# Designing a minibinder against a bacterial NIPSNAP family protein

The target is a NIPSNAP family protein from bacteria.

Target sequence: MVSAQVVEIRSYNLKPGTRDRFHQLFQTEALPLLRRWKVEVVGYGPSLHDRDSYYLMRAFPSLQERERIEDAFYASDEWRQGPREAILACIESYTTVVVRSDEATLRASSPSDLATLTELNQDYLRSVALTARCSTAPRS

Starting binder: GRPDRARLHVNAEYAGNRYELELEADLGKEPAEIQVVRMEPLTDQPDTPLRRRMRLIVRKAAVRKFRAVLRELLGPEEFEELFRPR

In silico complex, binder last:
């Protein structure tokens, strides 16, 4: 029996006026496809603090399995010839954070899932003070 | 030539707690992807739901910072092409 070890938290910034359309497309077309491909969708929905944000949480057994499963799903004809174009037309940008599955965090924060997702909005993220240093390398 | 990988070392402070993070960007992936590869709290922190939420907020802020750094490094056009959703 395989249990989830990582959770992908994806935050979409949607083009103005498109969130209801995105939500309808996700619920009626994308979600059934994800389930057929055995992707565990932990949560999804519109953000309560703004008009144009939408979240998607998916669980995977590991980072390696996340990569394998998502590569296969997004390359599939069912996705590419199905809802992909309509869904992508709604998206302005997105960010992704993958964290270890902490059942206590997900379960204990069930009433606060919206608060956590709300705290991921732009205004709350600016309250984190950051000092950063970047480096780059060519491949191999 | 264009870099294939980038790394961001981050020191973060949020609500009186300090963190050290390492992030990596795989610019050869399609789309390019940023991951937090290490995160350490620098102050003693009990493992509570509040502290888990704070760590999640910090991770998200660091990813957004890395996207901004990469956008500046690569230029807006190349950045958008590399991070275009699939």
């Amino acid at each position: 029996m395989v249990s989830a070890q990582v959770v992908e938290i994806r935050s979409y910034n949607l083009k103005p006026g498109t969130r209801d359309r995105f939500h309808q497309l996700f619920q009626t077309e994308a979600l059934p496809l994800l389930r057929r491909w055995k992707v565990e969708v932990v949560g999804y929905g519109p953000s309560l603090h703004d008009r144009d944000s939408y979240y998607l949480m998916r669980a995977f057994p590991s980072l390696q399995e996340r990569e394998r499963i998502e590569d296969a799903f997004y390359a599939s004809d069912e996705w590419r010839q199905g809802p992909r174009e309509a869904i992508l037309a709604c998206i302005e940008s997105y960010t992704t954070v993958v964290v270890r599955s902490d059942e206590a965090t997900l379960r204990a924060s069930s009433p606060s899932d919206l608060a956590t997702l709300t705290e991921l909005n732009q205004d709350y993220l600016r309250s984190v003070a950051l000092t950063a240093r970047c480096s780059t390398a060519p491949r191999s | 030539g264009r870099p294939d990988r980038a790394r961001l070392h981050v020191n973060a402070e949020y609500a009186g707690n300090r963190y050290e993070l390492e992030l990596e960007a795989d610019l050869g992936k399609e789309p390019a992807e940023i991951q937090v590869v290490r995160m350490e709290p620098l102050t003693d922190q009990p493992d509570t739901p509040l502290r888990r939420r704070m760590r999640l907020i910090v991770r998200k802020a660091a990813v957004r910072k890395f996207r901004a750094v990469l956008r500046e490094l690569l230029g807006p056009e190349e950045f958008e092409e590399l991070f275009r959703p699939r």

None of these binders has been made or tested in a lab, so every structure and every effect on binding is a prediction.

## The first strand and its leading loop

Problem: What does E13→A do in the binder's first strand?

Solution: The mutation is predicted to be harmless, with no clear gain. Either residue forms a backbone hydrogen bond with target A129, which probably explains why the side chain can be trimmed. The starting design remains the incumbent, the best design so far and the base for the next variant.

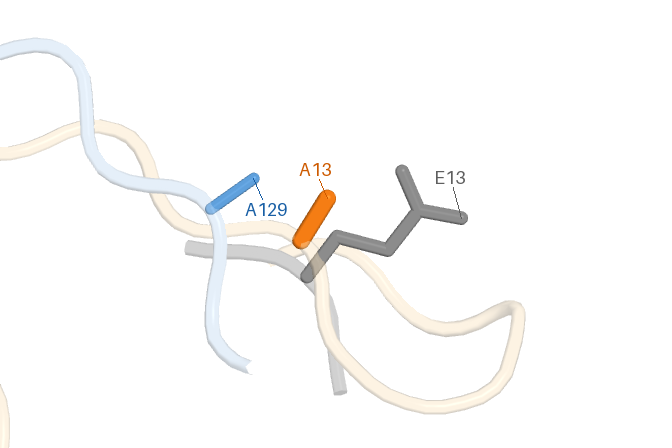
E13→A beside target A129, with the old side chain in gray, the new one in orange and the target in blue. In every panel, a dashed line is a polar contact in that particular model; the text follows the consensus of the predictions, so the two can differ.

Problem: How does D4→E fare in the loop leading into that strand?

Solution: Predicted affinity is about the same, and D4 stays. The longer glutamate keeps the backbone bond to target A137 and still touches target R139. It gives up the salt bridge to that arginine and the contact with target P138, so neither seems essential.

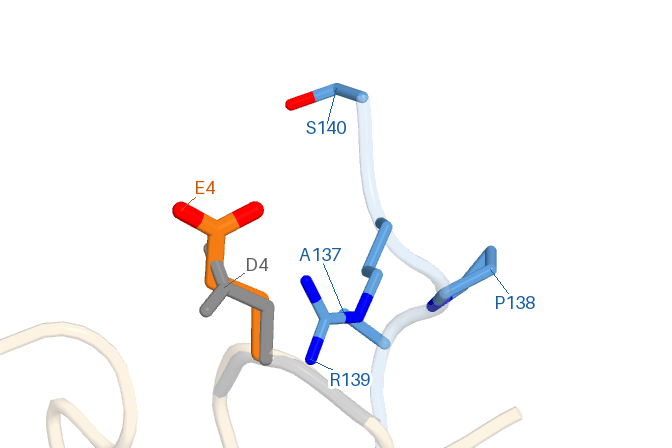
D4→E with target A137, P138, R139 and S140.

Problem: What happens with R5→W/R59→E, in the first strand and first helix?

Solution: The variant is far less likely to bind, by the model, and is dropped. In the incumbent, binder R5 pairs its backbone with target A137, while binder R59 lies against target V97 and V99. The variant has no reliable placement on the target. Glutamate may suit those valines less than arginine's long hydrocarbon stem does, but the bulky tryptophan could also be responsible.

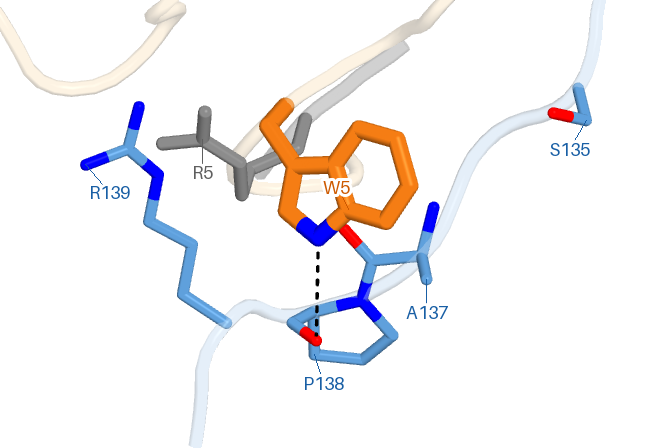
R5→W with target S135, A137, P138 and R139.

Problem: Does Y14→F, which removes a hydroxyl from the first strand, change anything?

Solution: It comes out level in the prediction, so Y14 is retained. Both rings rest against target S127 and V128, suggesting that the hydroxyl adds little here.

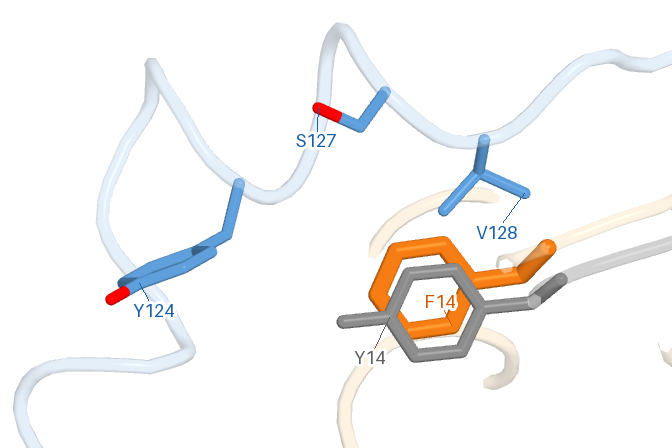
Y14→F near target Y124, S127 and V128.

## The C-terminal tail, the helices and the strand edge

Problem: What is the effect of R86→H at the binder's C-terminus?

Solution: Predicted affinity is far lower, and the incumbent stands. Binder R86 forms salt bridges with target E70 and D71, leans on target Y74, and hydrogen-bonds through its backbone to target W79 and R84. With histidine, the model cannot place the binder with confidence. Being shorter and mostly uncharged, histidine is probably a poor partner for the two acids.

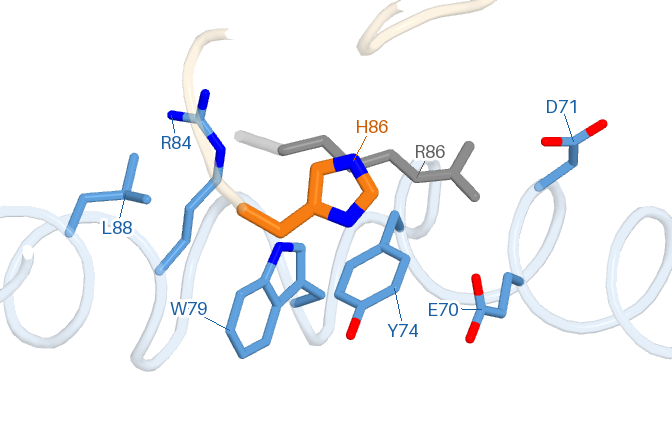
R86→H among target E70, D71, Y74, W79, R84 and L88.

Problem: How does the binder respond to I57→V/F83→Y, one mutation in each helix?

Solution: The pair comes out far behind in the prediction and is discarded. Binder I57 only grazes target L120, L125 and V128, and binder F83 just reaches target Y94. Those light contacts do not explain why such small chemical changes leave the bound arrangement uncertain, and neither mutation can be singled out.

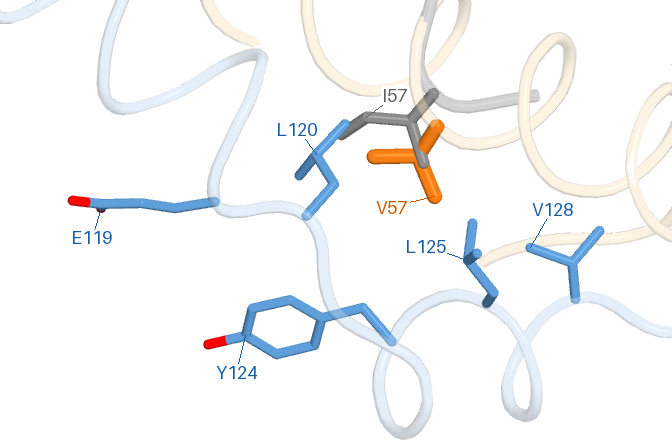
I57→V with target E119, L120, Y124, L125 and V128.

Problem: What follows from A62→L/R86→K, in the first helix and the tail?

Solution: Together they are predicted to be very harmful, and neither is kept. No dependable complex emerges. Lysine preserves the charge of binder R86 but lacks its broad guanidinium group, which may matter for engaging both target E70 and D71. Leucine, meanwhile, may crowd the spot where binder A62 brushes target L130.

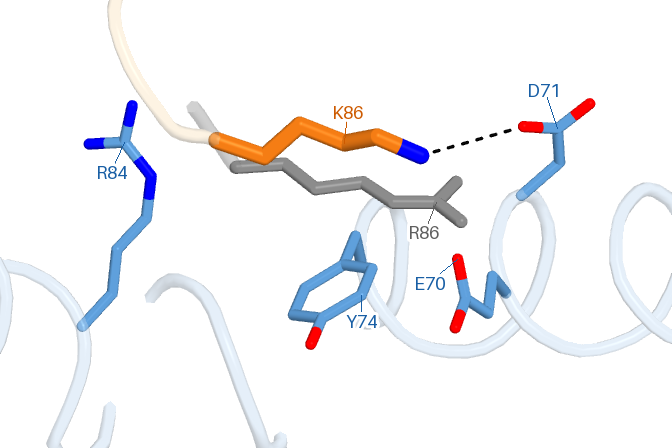
R86→K beside target E70, D71, Y74 and R84.

Problem: What does the charge reversal R7→E do in the first strand?

Solution: By the model, this variant is much less likely to bind, so R7 stays. Binder R7 pairs with target S135 through its backbone, as glutamate could in principle, yet the variant finds no convincing docking position. The contacts leave this unexplained, though altered charge balance is one possibility.

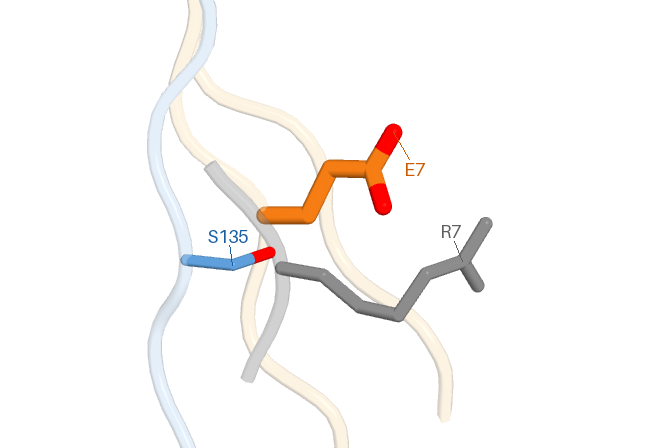
R7→E opposite target S135.

## The first helix and the contact loops

Problem: How does L50→E fare near the start of the first helix?

Solution: Predicted affinity is higher, and the variant becomes the incumbent. Neither leucine nor glutamate makes lasting contact with the target, so the effect is probably indirect. Binder R55 gains a salt bridge to target E103, while binder R52 and V63 lose their packing against target T105 and V97, respectively. Glutamate often stabilizes the beginning of a helix and may help position this one.

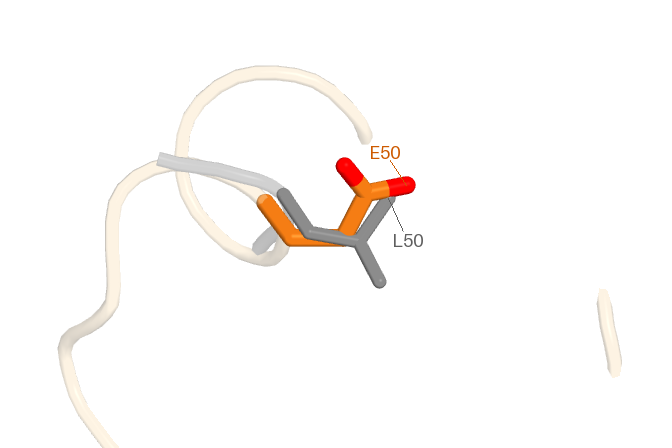
L50→E, with no target residue close enough to be drawn.

Problem: With E50 carried forward, what does L56→N do further along the helix?

Solution: It falls far behind in the prediction and is rejected. Binder L56 nestles against target I9 and V99, both hydrophobic, whereas the asparagine variant has no well-defined bound position. A polar amide would plausibly have to shed water there without finding hydrogen-bond partners in return.

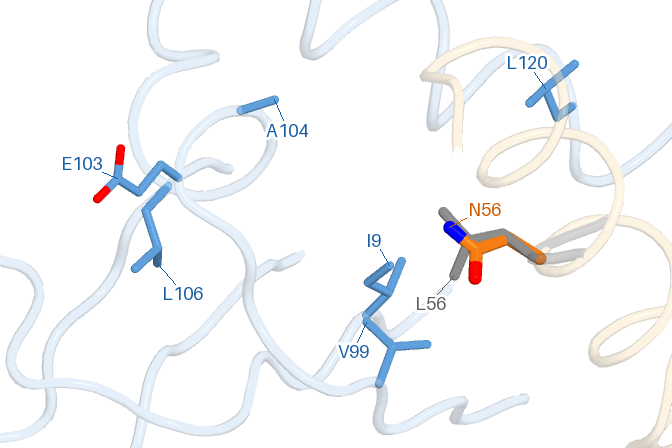
L56→N among target I9, V99, L106 and L120.

Problem: What comes of K29→N/R52→D, in a binder loop and the first helix?

Solution: Predicted affinity is lower, and the incumbent holds. Binder K29 forms a salt bridge with target E67 that neutral asparagine cannot replace. Binder position 52 trades a hydrogen bond to the backbone of target D102 for a salt bridge to target R107. Binder R55 also loses its bridge to target E103, and binder L56 slips off target V99. The new charge pair apparently fails to cover these losses.

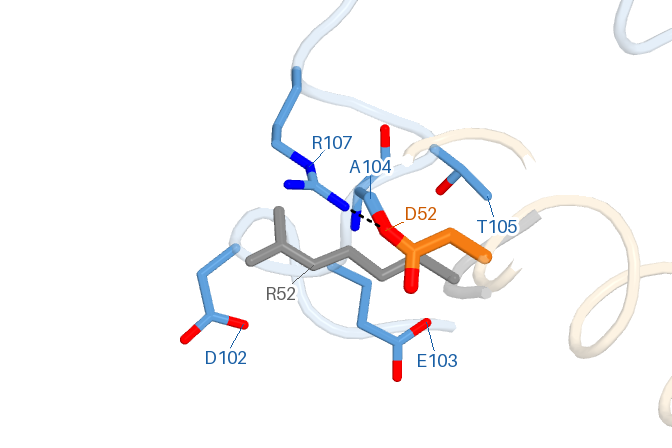
R52→D with target D102, E103, A104, T105 and R107.

Problem: Where does A61→V/R86→D, in the first helix and the tail, leave the design?

Solution: It is far less likely to bind, by the model, and both mutations are set aside. The variant cannot be placed reliably. Aspartate would bring a negative charge toward target E70 and D71, likely replacing attraction with repulsion. Valine also adds bulk where binder A61 fits against target L125 and V128, and either change could contribute.

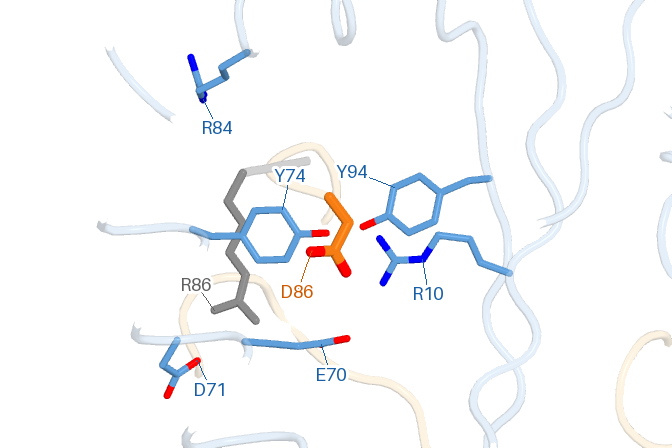
R86→D laid onto the earlier design's pose, near target E70, D71, Y74 and R84.

## Where strand, helices and tail meet the target

Problem: What does Y14→F do in the first strand now that the binder carries E50?

Solution: Predicted affinity is again essentially unchanged, and the incumbent keeps its tyrosine. Phenylalanine preserves the contacts with target S127 and V128, so the hydroxyl looks dispensable in both backgrounds.

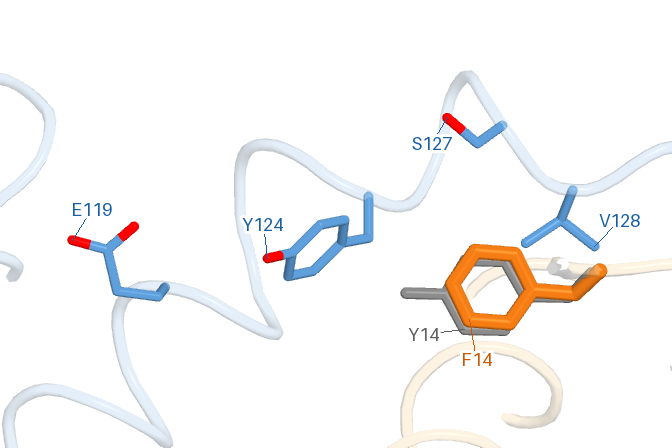
Y14→F with target E119, Y124, S127 and V128.

Problem: How does A6→T/R86→A fare, with mutations in the first strand and the tail?

Solution: The combination is predicted to be strongly harmful and is not adopted. Binder A6 only skims target C134, S135 and T136, while alanine at binder position 86 cannot form arginine's salt bridges to target E70 and D71. No trustworthy complex results. The tail is the likelier cause, given R86→H alone, although threonine's effect is not isolated.

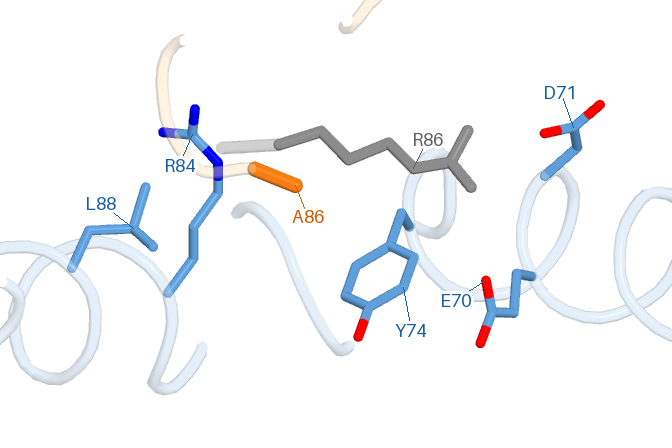
R86→A overlaid on the earlier design's pose, with target E70, D71, Y74, R84 and L88.

Problem: What happens when Y14→L/R59→W takes a ring from the first strand and adds one to the first helix?

Solution: Predicted affinity is much lower, so the incumbent stays. Binder L14 still meets target S127 and V128, and binder W59 touches target V98 as well as the V97 and V99 that arginine covers. Elsewhere, binder R53 and R64 gain contacts with target L117 and Q122. However, binder R55 loses its salt bridge to target E103, and binder K60 its hydrogen bond to target S11. These polar losses may matter, but the contacts do not fully explain so large a drop.

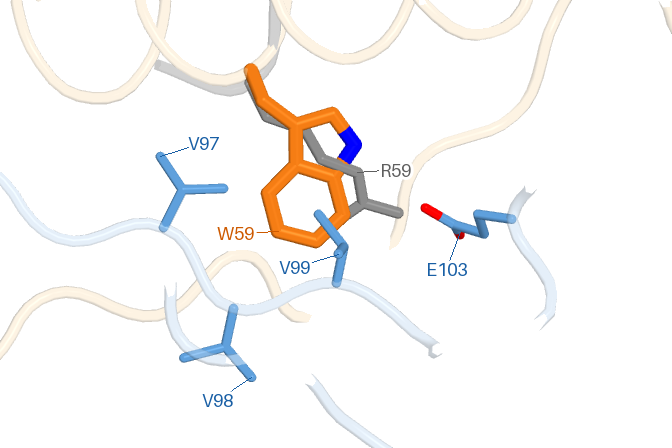
R59→W against target V97, V98, V99 and E103.

Problem: What is the effect of R67→L/F83→E, in the first and second helices?

Solution: This variant lands far behind in the prediction and is dropped. In the incumbent, binder R67 sits loosely beside target S93, Y94 and T95, and binder F83 hardly meets target Y94. The variant's position on the target is unresolved. Leucine has no side-chain hydrogen bonds to offer, and replacing a ring with a charge may unsettle the second helix, but both explanations are tentative.

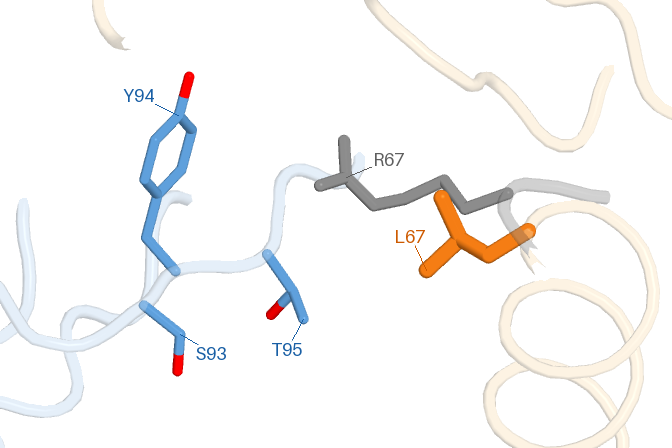
R67→L beside target S93, Y94 and T95.

Problem: What is the effect of H9→F/R67→Q, in the first strand and first helix?

Solution: The variant comes out far ahead in the prediction and becomes the incumbent. Binder F9 keeps histidine's backbone bond to target R133 and now also packs against that residue, as flat rings often do with arginine. Binder Q67 replaces a glancing contact with hydrogen bonds to target T95 and the backbone of target Y94. Its amide can both donate and accept, which may suit this polar site. Since the mutations arrive together, neither can claim the gain alone.

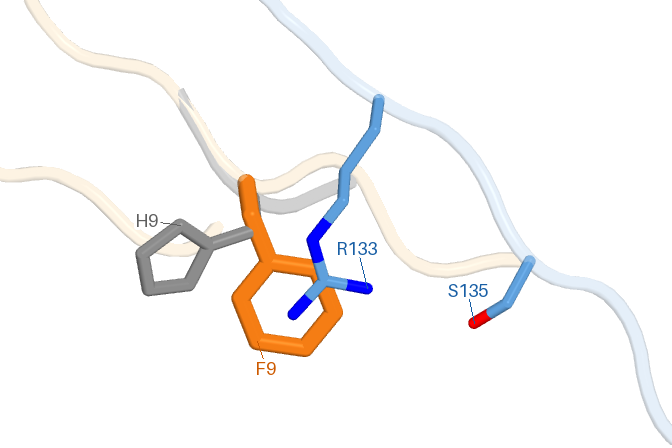
H9→F with target R133 and S135.

Problem: On a binder carrying F9, E50 and Q67, what does A62→F do in the first helix?

Solution: It is predicted to be very harmful, and A62 is retained. Alanine makes only faint contact with target L130, and with phenylalanine the model settles on no credible complex. There may be no room for a large side chain, either at the interface or within the binder, which would also fit the earlier variant containing A62→L.

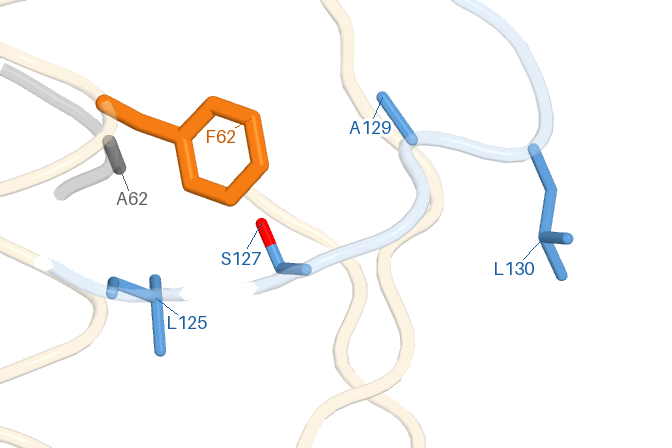
A62→F near target L125, S127, A129 and L130.

Problem: How does V69→I fare further along the same helix?

Solution: The variant is about as likely to bind as the incumbent, by the model, so V69 stays. Both branched hydrophobic side chains sit against target C134, and a new contact between binder L56 and target L120 brings no clear advantage.

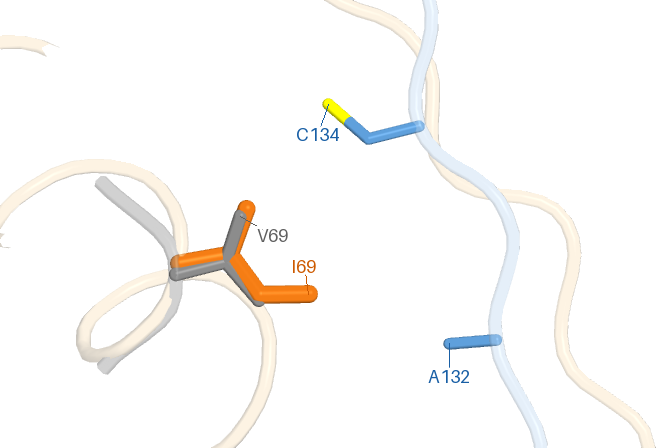
V69→I beside target A132 and C134.

## The whole interface

The best design carries H9→F/L50→E/R67→Q. It comes out far ahead of the starting binder in the prediction, and its interface is modelled with confidence.

Final binder: GRPDRARLFVNAEYAGNRYELELEADLGKEPAEIQVVRMEPLTDQPDTPERRRMRLIVRKAAVRKFQAVLRELLGPEEFEELFRPR

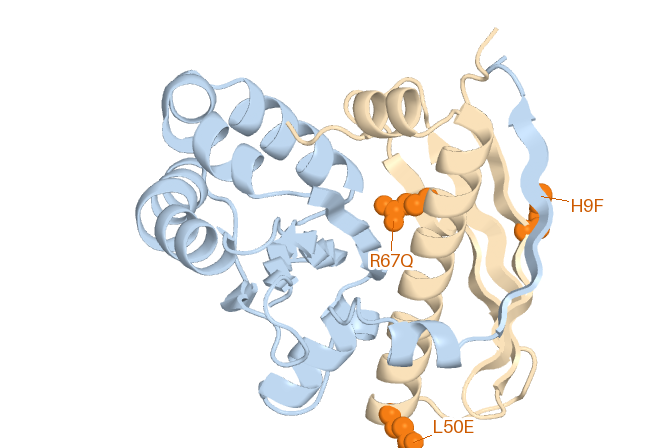
The whole complex, with the target in pale blue, the binder in pale orange and the side chains of H9→F/L50→E/R67→Q as orange spheres.

The predictions favor a binder whose first strand pairs backbone to backbone with target A129 through A137. Hydrophobic binder residues L8 and V10 cover target L130, A132 and C134, and either tyrosine or phenylalanine serves at binder position 14. The largest predicted gain combines a ring at binder position 9, against target R133, with glutamine at 67, beside target Y94 and T95.

Along the binder's first helix, the model prefers glutamate to leucine at 50, a hydrophobic side chain at 56 facing target V99, and a small one at 62. It accepts valine or isoleucine at 69. Complementary charges complete the interface: binder K29, E33 and R55 pair with target E67, R66 and E103, respectively, and binder R86 engages target E70 and D71.

The predictions argue against replacing binder R86, since every variant that does so falls far behind, though only histidine is tried alone. They also disfavor glutamate at binder position 7, a polar side chain at 56 and bulk at 62. Binder K29 and R59 are best left in place too, although the evidence for them comes only from paired mutations.